Student: The target is the HTH LytTR-type domain of VC_A0850, an uncharacterized response regulatory protein from Vibrio cholerae O1: LKASKGEEIHLIAVNELLYVKAEDKYLSLYKVHGATTHEYLLRSSLKELLAQLDPNQFWQIHRSIVVNVGKIDKVTRDFGGKMWVHIDRLQLPVSRALQHLFKVS

The starting binder is an antibody Fv: VH: QVELVQSGAEVKKPGESLKISCKGSGYNFENFLIGWVRQAPGKGLEWMGIILSKLSIIRYSPSFQGQVTISADKSISTAYLQWSSLKASDTAMYYCARIRVTPDSASFGYWGQGTLVTVSS VL: DIALTQPASVSGSPGQSITISCTGTSSNIGDGLEVSWYQQHPGKAPKLMIYEDSERPSGVSNRFSGSKSGNTASLTISGLQAEDEADYYCSSLTDTDNPIVFGGGTKLTVL

The two are predicted to dock like this:
Amino acid sequence: LKASKGEEIHLIAVNELLYVKAEDKYLSLYKVHGATTHEYLLRSSLKELLAQLDPNQFWQIHRSIVVNVGKIDKVTRDFGGKMWVHIDRLQLPVSRALQHLFKVS
Amino acid sequence: QVELVQSGAEVKKPGESLKISCKGSGYNFENFLIGWVRQAPGKGLEWMGIILSKLSIIRYSPSFQGQVTISADKSISTAYLQWSSLKASDTAMYYCARIRVTPDSASFGYWGQGTLVTVSS
Amino acid sequence: DIALTQPASVSGSPGQSITISCTGTSSNIGDGLEVSWYQQHPGKAPKLMIYEDSERPSGVSNRFSGSKSGNTASLTISGLQAEDEADYYCSSLTDTDNPIVFGGGTKLTVL
Repeated sequence: LKASKGEEIHLIAVNELLYVKAEDKYLSLYKVHGATTHEYLLRSSLKELLAQLDPNQFWQIHRSIVVNVGKIDKVTRDFGGKMWVHIDRLQLPVSRALQHLFKVS
Repeated sequence: QVELVQSGAEVKKPGESLKISCKGSGYNFENFLIGWVRQAPGKGLEWMGIILSKLSIIRYSPSFQGQVTISADKSISTAYLQWSSLKASDTAMYYCARIRVTPDSASFGYWGQGTLVTVSS
Repeated sequence: DIALTQPASVSGSPGQSITISCTGTSSNIGDGLEVSWYQQHPGKAPKLMIYEDSERPSGVSNRFSGSKSGNTASLTISGLQAEDEADYYCSSLTDTDNPIVFGGGTKLTVL
């Protein structure tokens, strides 16, 4: 993938992605670089990006969020029953429908 | 290619236990949901439950909660459906399927060939 | 209660177009949840024909199309062929304690 960071164009290996977040006009691609997480920008849609990604490795968990499944640390629920996917110290939201599907039995 | 191969047909008596299997190949098994679907003779499809082995998530349909156990052994890419005590009403075709989810959908993209379970005295 | 309602049967002649409906409720299709469609020939496993309301998997003929309006999803089969004679099921997520449902199925007869 070709993505921007500032004025630079970077080649991003797909297996290095942690997650992708849709913004108003672009996608934010997040990957780990050393001890930190770096943001890269891609002018595309989540639908277009998902078409290029391996469904074995990536899930869309929210209308604006795609995650690398292999990078998920854990999944939690809060007191309100809201489900959170944990990646890199972040808590990422899950769509209402998927929260219902993944309710612990 | 993605393939789901189920264990063979079973003929059982009421009260007996049973465990049927679904082995996946051609993909990273633990990263996809496996669901079980029942089809009674001449009837429609009924969703029974799902398992996602990577995150240890198991979810049952309310109709099947407490009636069956869904499990998996990800080291051999195999999901299981089991009964501790079969009833005659458990006579049906049982399918496993690989499920892809999006925020607003679930689709059963690949299906096993089915396991016919017959329970009669 | 049944969350997705399909007609029990539909029929058409070879070469014609037919439409199979799947009517949901405010807790599934009416809540924006997307429909998938399955074809099942006698004695065979179901096959995914349409997902995400209107997307076709690789290898599925473009004679099959999906659409949705309001609470109703539709599967349309154009250029009907004898091999299209099968049972057809819709499915969706729900926002209820039964999170996945199938419709009751529609038997398509090709006259």

Where do they meet?

Tutor: VH covers a hydrophobic patch around the target's Trp59, Val69 and Phe102, with CDR-H3 reaching Gln60, His62 and Ser95. VL surrounds target Leu101 and forms salt bridges to Lys47 and Arg96. Every structure and outcome here is a computed prediction, untested by experiment. Numbering runs sequentially along each chain; binder residues are marked VH or VL, and unmarked ones are the target's.

Student: What happens with VH T102N and P103A?

Tutor: In CDR-H3, VH Thr102 grazes Gln60 and Leu98, while VH Pro103 rests against Gln60 and His62, its backbone hydrogen-bonded to Ser95. The pair is predicted to be neutral, so the start remains the current lead. VH Asn102 meets Gln60; VH Ala103 keeps His62 and Ser95, reaches Arg63 and bonds to the Gln60 backbone. Contacts lost elsewhere may offset this.

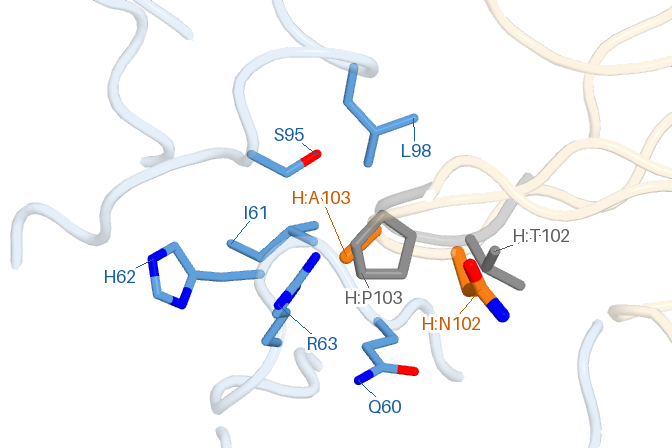
VH T102N and P103A near target Gln60, His62 and Ser95, with old side chains gray, new ones orange and target residues blue. Only one of the repeated predictions is pictured each time, with dashes for its possible hydrogen bonds; a bond that most other predictions lack is treated as absent in the text.

Student: And VH T102S with VL D95Y?

Tutor: VH Thr102 has only glancing contacts, and VL Asp95, in CDR-L3, forms a salt bridge with Arg96. Predicted affinity is higher, and this becomes the current lead. VH Ser102 stays peripheral, while VL Tyr95 lies along Arg96, Ala97 and His100, with a backbone hydrogen bond to His100. That broader coverage may help, though neither substitution is tested alone.

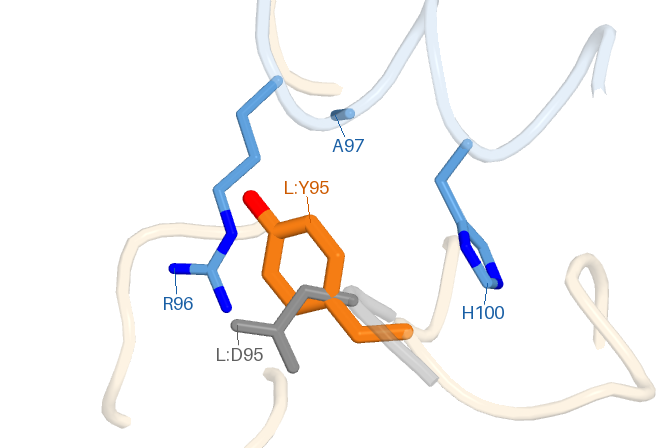
VL D95Y beside target Arg96, Ala97 and His100.

Student: How about VH S102N and P103G with VL L33D?

Tutor: VH Ser102 brushes Gln60 and Leu98, VH Pro103 sits against Gln60 and His62, and VL Leu33, in CDR-L1, skims Ala97. The predicted loss is large. VH Asn102 meets Gln60, and VL Asp33 hardly reaches Arg96. VH Gly103 makes backbone bonds to Gln60 and Ser95 but leaves His62. Glycine may loosen the loop, although the other substitutions could contribute.

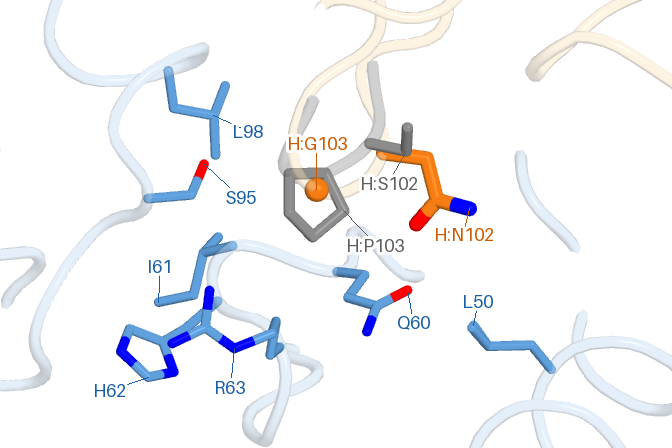
VH S102N and P103G near target Gln60, His62 and Ser95.

Student: What do VH N31Y, F32M and R59Y do?

Tutor: In CDR-H1, VH Asn31 touches Val69 and VH Phe32 touches Asn56. VH Arg59, in CDR-H2, hydrogen-bonds to the backbones of His100, Leu101 and Lys103. Predicted affinity is about the same. VH Tyr31 adds Gln57 and Gly70, VH Met32 keeps Asn56, and VH Tyr59 bonds only to Lys103. Gains in one loop may balance losses in the other.

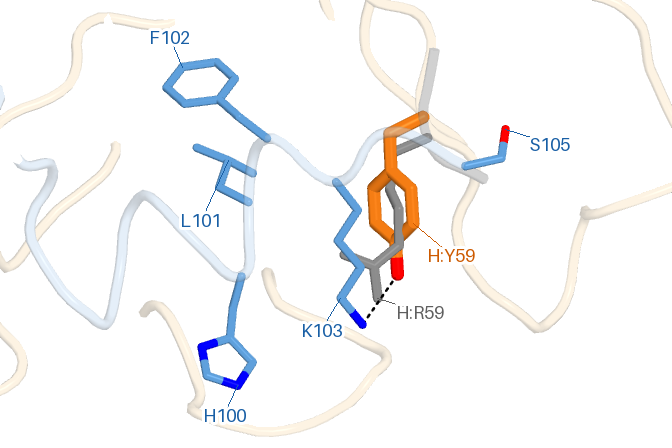
VH R59Y near target His100, Leu101 and Lys103.

Student: What about VL L93V alone?

Tutor: VL Leu93, in CDR-L3, leans on Leu101. Shortening it is predicted to be neutral. Valine gives up Leu101 and only grazes Ala97, but neighboring binder residues still cover Leu101, which may explain the tolerance.

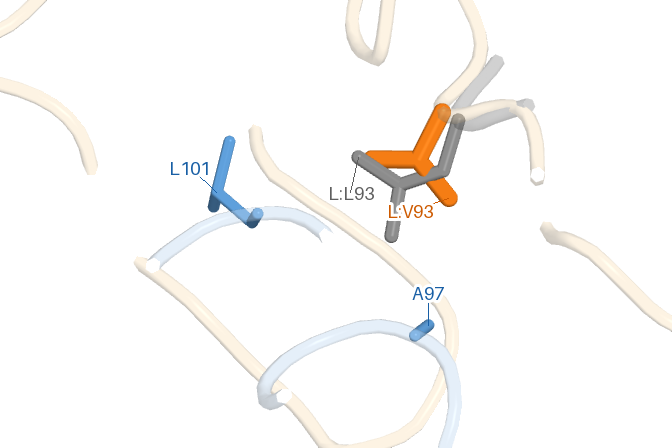
VL L93V beside target Ala97 and Leu101.

Student: And VL Y95L?

Tutor: VL Tyr95 spans Arg96, Ala97 and His100. By the model, the mutant is about as likely to bind, and the current lead keeps tyrosine. Leucine covers the same residues without the backbone bond to His100, suggesting that neither the aromatic ring nor that bond is essential.

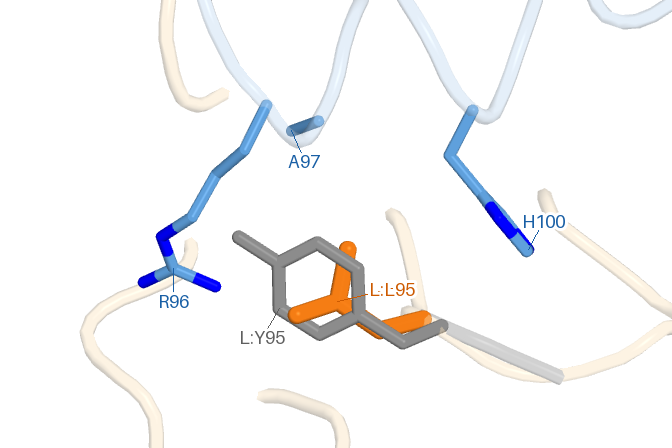
VL Y95L against target Arg96, Ala97 and His100.

Student: Suppose VH P103G comes with VL Y95D?

Tutor: VH Pro103 contacts Gln60, His62 and Ser95, and VL Tyr95 covers the helix from Arg96 to His100. Predicted affinity is far lower. VH Gly103 retains only a backbone bond to Gln60, while VL Asp95 forms a salt bridge with Arg96 and a hydrogen bond to His100. Glycine now appears in both large losses, hinting that its flexibility and missing side chain are costly, though neither mutant isolates it.

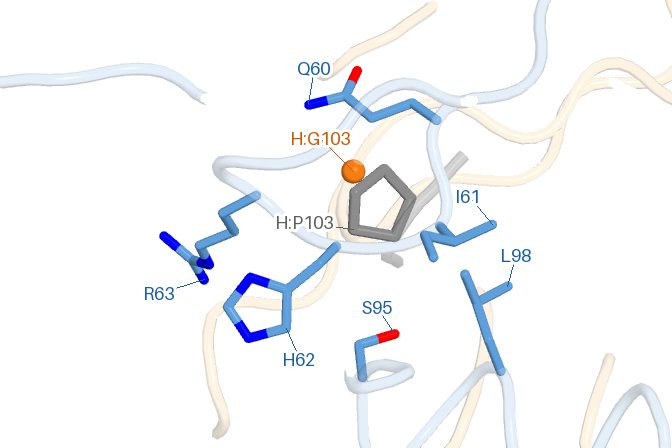
VH P103G near target Gln60, His62 and Ser95.

Student: How does a mutant with VH F32A, S53P and G109D fare?

Tutor: VH Phe32 touches Asn56; VH Ser53 in CDR-H2 and VH Gly109 in CDR-H3 have no consistent partner on the target. The combination is predicted to be beneficial and becomes the current lead. VH Ala32 still meets Asn56, VH Pro53 makes no lasting contact, and VH Asp109 just brushes Asn56. The contacts do not explain the gain. Proline might steady its loop, but no single substitution can take the credit.

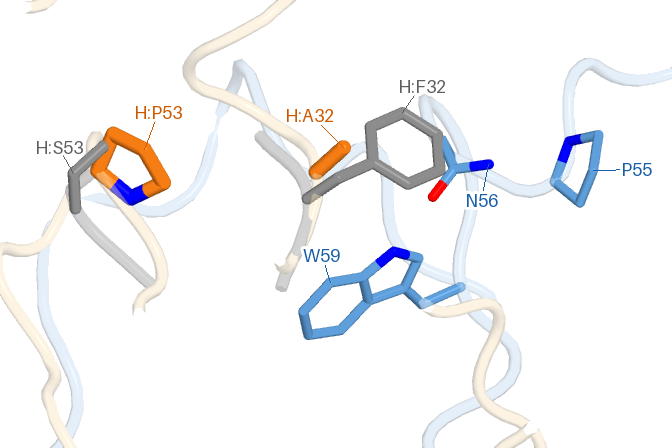
VH F32A and S53P with target Pro55, Asn56 and Trp59.

Student: What does VH S102N do by itself?

Tutor: VH Ser102 lightly touches Gln60 and Leu98. There is no appreciable predicted change, so serine stays. Asparagine is just as loosely engaged, suggesting that this side chain contributes little to the interface.

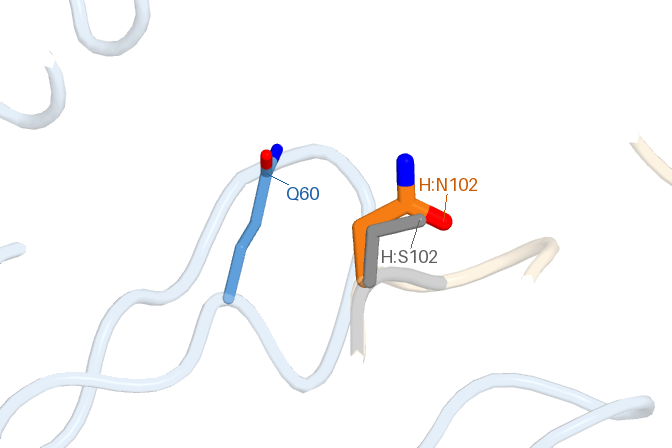
VH S102N beside target Gln60.

Student: And VH L33I?

Tutor: VH Leu33, in CDR-H1, nestles against Trp59 and Phe102. The result is a slight predicted gain, carried into the current lead. Isoleucine touches the same aromatic residues; nearby, VH Tyr27 and VH Asn28 pick up Asn56, and VH Leu55 regains Val75, though other contacts lapse. Branching closer to the backbone may seat the loop a little better.

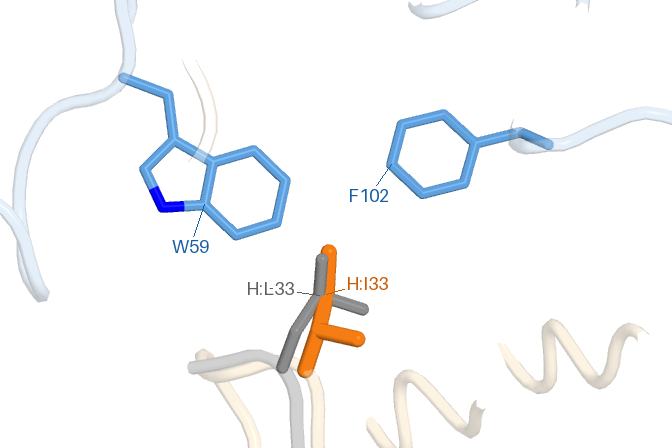
VH L33I against target Trp59 and Phe102.

Student: What happens with VH P103V?

Tutor: VH Pro103 lies against Gln60 and His62 and bonds to Ser95 through its backbone. This substitution is predicted to be neutral. Valine preserves those contacts and adds a bond to the Gln60 backbone, plausibly through the amide hydrogen that proline lacks. A compact nonpolar side chain seems sufficient, even without the ring.

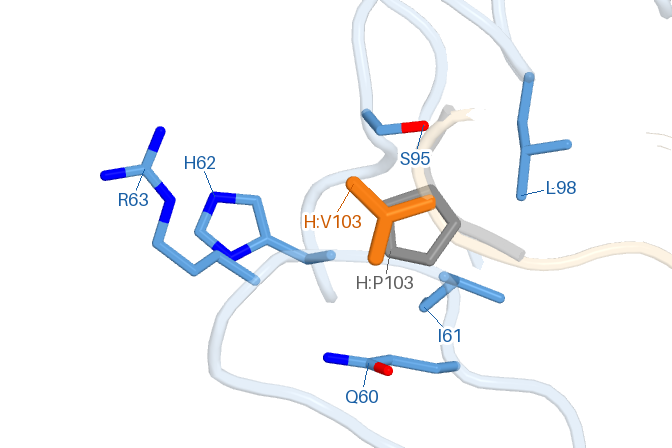
VH P103V near target Gln60, His62 and Ser95.

Student: How about VH N31H with V101A?

Tutor: VH Asn31 touches Val69, and VH Val101, in CDR-H3, contacts Trp59 and Leu98. Predicted affinity hardly moves. VH His31 extends to Gly70, whereas VH Ala101 leaves Trp59 and only skims Gln60 and Leu98. The effects may cancel, or both may be small.

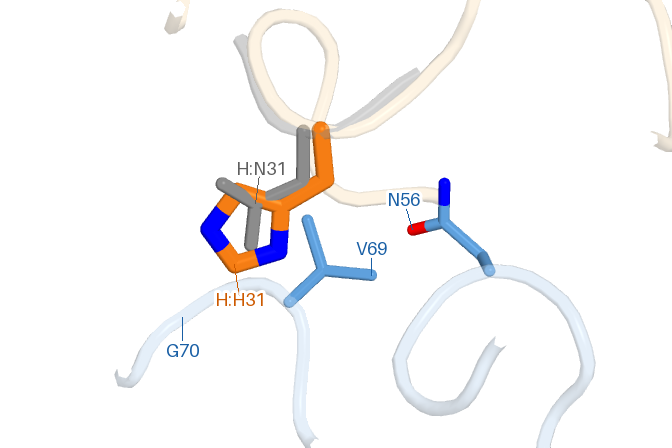
VH N31H near target Asn56, Val69 and Gly70.

Student: And VH N31K with P103M?

Tutor: VH Asn31 again starts on Val69, and VH Pro103 on Gln60, His62 and Ser95. This pair is predicted to be deleterious. VH Lys31 reaches Val69 and Gly70, while VH Met103 touches His62 and Arg63 and makes backbone bonds to Gln60 and Ser95. Those contacts offer no clear explanation. A long, flexible methionine may fit poorly, or the added positive charge may be unfavorable.

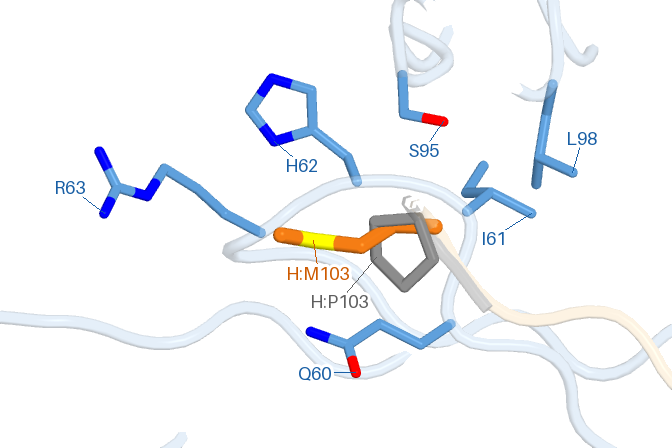
VH P103M near target Gln60, His62, Arg63 and Ser95.

Student: What about VH I33L and L52F together with VL Y95L?

Tutor: VH Ile33 contacts Trp59 and Phe102, VH Leu52 in CDR-H2 contacts Trp59, and VL Tyr95 covers Arg96, Ala97 and His100. The model finds binding about equally likely. Both new leucines keep their predecessors' partners, and VH Phe52 adds Val69, while VH Ile50 and VH Ile57 lose Phe102. These surfaces seem to accept some exchange among hydrophobic side chains.

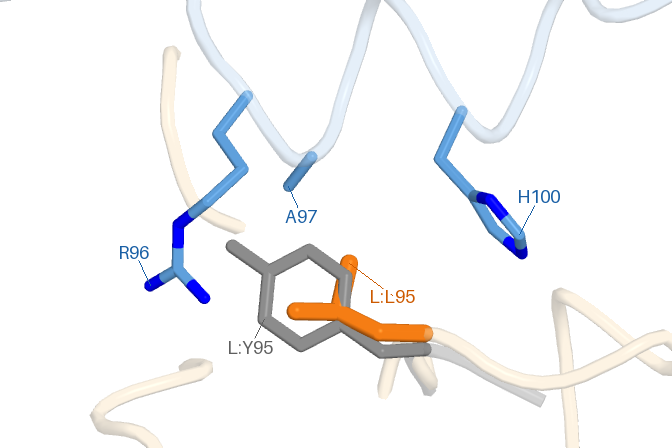
VL Y95L alongside target Arg96, Ala97 and His100.

Student: What does VL D31A do?

Tutor: VL Asp31, in CDR-L1, forms a salt bridge with Arg96. Replacing it brings neither a predicted gain nor a loss. Alanine has no stable contact with the target, so the bridge appears dispensable, perhaps because water solvates the separated charges about as well.

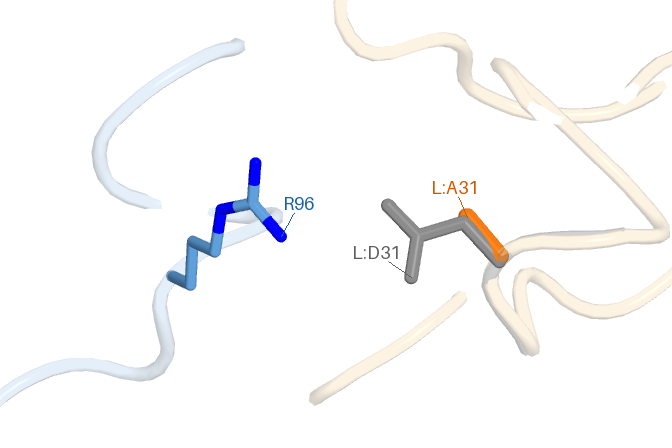
VL D31A beside target Arg96.

Student: And VH P103A with VL Y95D?

Tutor: VH Pro103 engages Gln60, His62 and Ser95, and VL Tyr95 engages Arg96, Ala97 and His100. Together the substitutions are predicted to be neutral. VH Ala103 keeps His62 and makes backbone bonds to Gln60 and Ser95, while VL Asp95 trades broad coverage for the Arg96 salt bridge. The same aspartate paired with glycine gives a large predicted loss, which again points toward glycine, although the background differs. It also cautions against treating VL Tyr95 as indispensable.

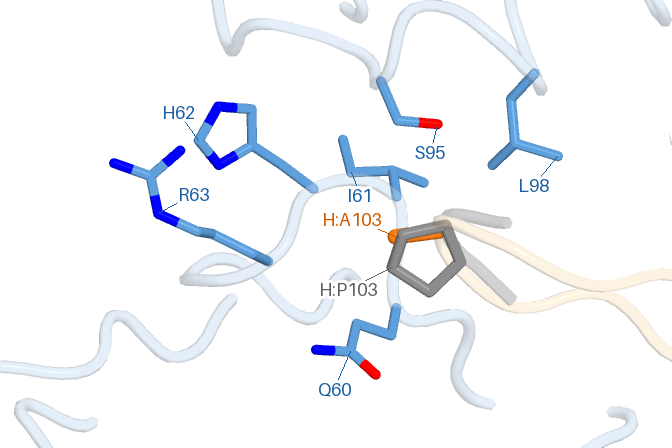
VH P103A near target Gln60, His62 and Ser95.

Student: Which design ranks highest overall?

Tutor: The current lead, carrying VH F32A, L33I, S53P, T102S and G109D with VL D95Y. By the model, it is far more likely to bind than the start, and its interface is predicted with confidence. Its sequence is: VH: QVELVQSGAEVKKPGESLKISCKGSGYNFENAIIGWVRQAPGKGLEWMGIILPKLSIIRYSPSFQGQVTISADKSISTAYLQWSSLKASDTAMYYCARIRVSPDSASFDYWGQGTLVTVSS VL: DIALTQPASVSGSPGQSITISCTGTSSNIGDGLEVSWYQQHPGKAPKLMIYEDSERPSGVSNRFSGSKSGNTASLTISGLQAEDEADYYCSSLTYTDNPIVFGGGTKLTVL

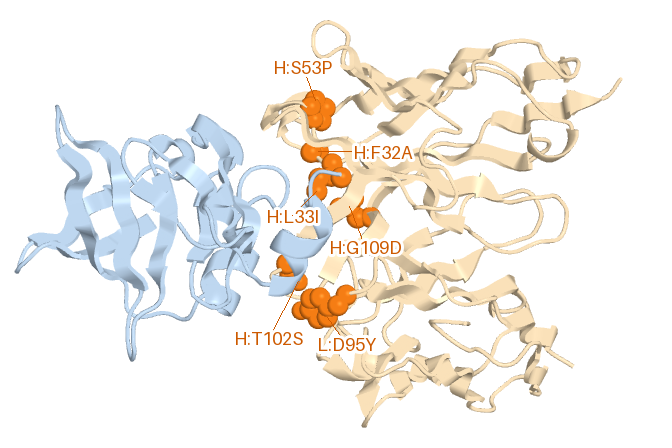
The whole final complex, with the target pale blue, the binder pale orange and side chains that differ from the start as orange spheres.

Student: So what does this target want from a binder?

Tutor: The predictions favor a hydrophobic center: VH Ile33, Ile50, Leu52 and Ile57 over the target's Trp59 and Phe102, and VL Leu93, Pro99 and Ile100 around target Leu101. Isoleucine has a slight edge over leucine at VH 33. At VL 95, tyrosine or leucine covers the helix bearing Arg96, Ala97 and His100, though aspartate is tolerated in one combination. VH Ala32, Pro53 and Asp109 are favored as a group, despite little direct contact.

At VH 103, the predictions favor a compact nonpolar residue against His62: proline, alanine or valine. Avoid glycine there, and be wary of methionine there alongside VH Lys31, remembering that both warnings come from combined substitutions. There appears to be more freedom at VH 102, at VL 93 and in the salt bridge from VL 31.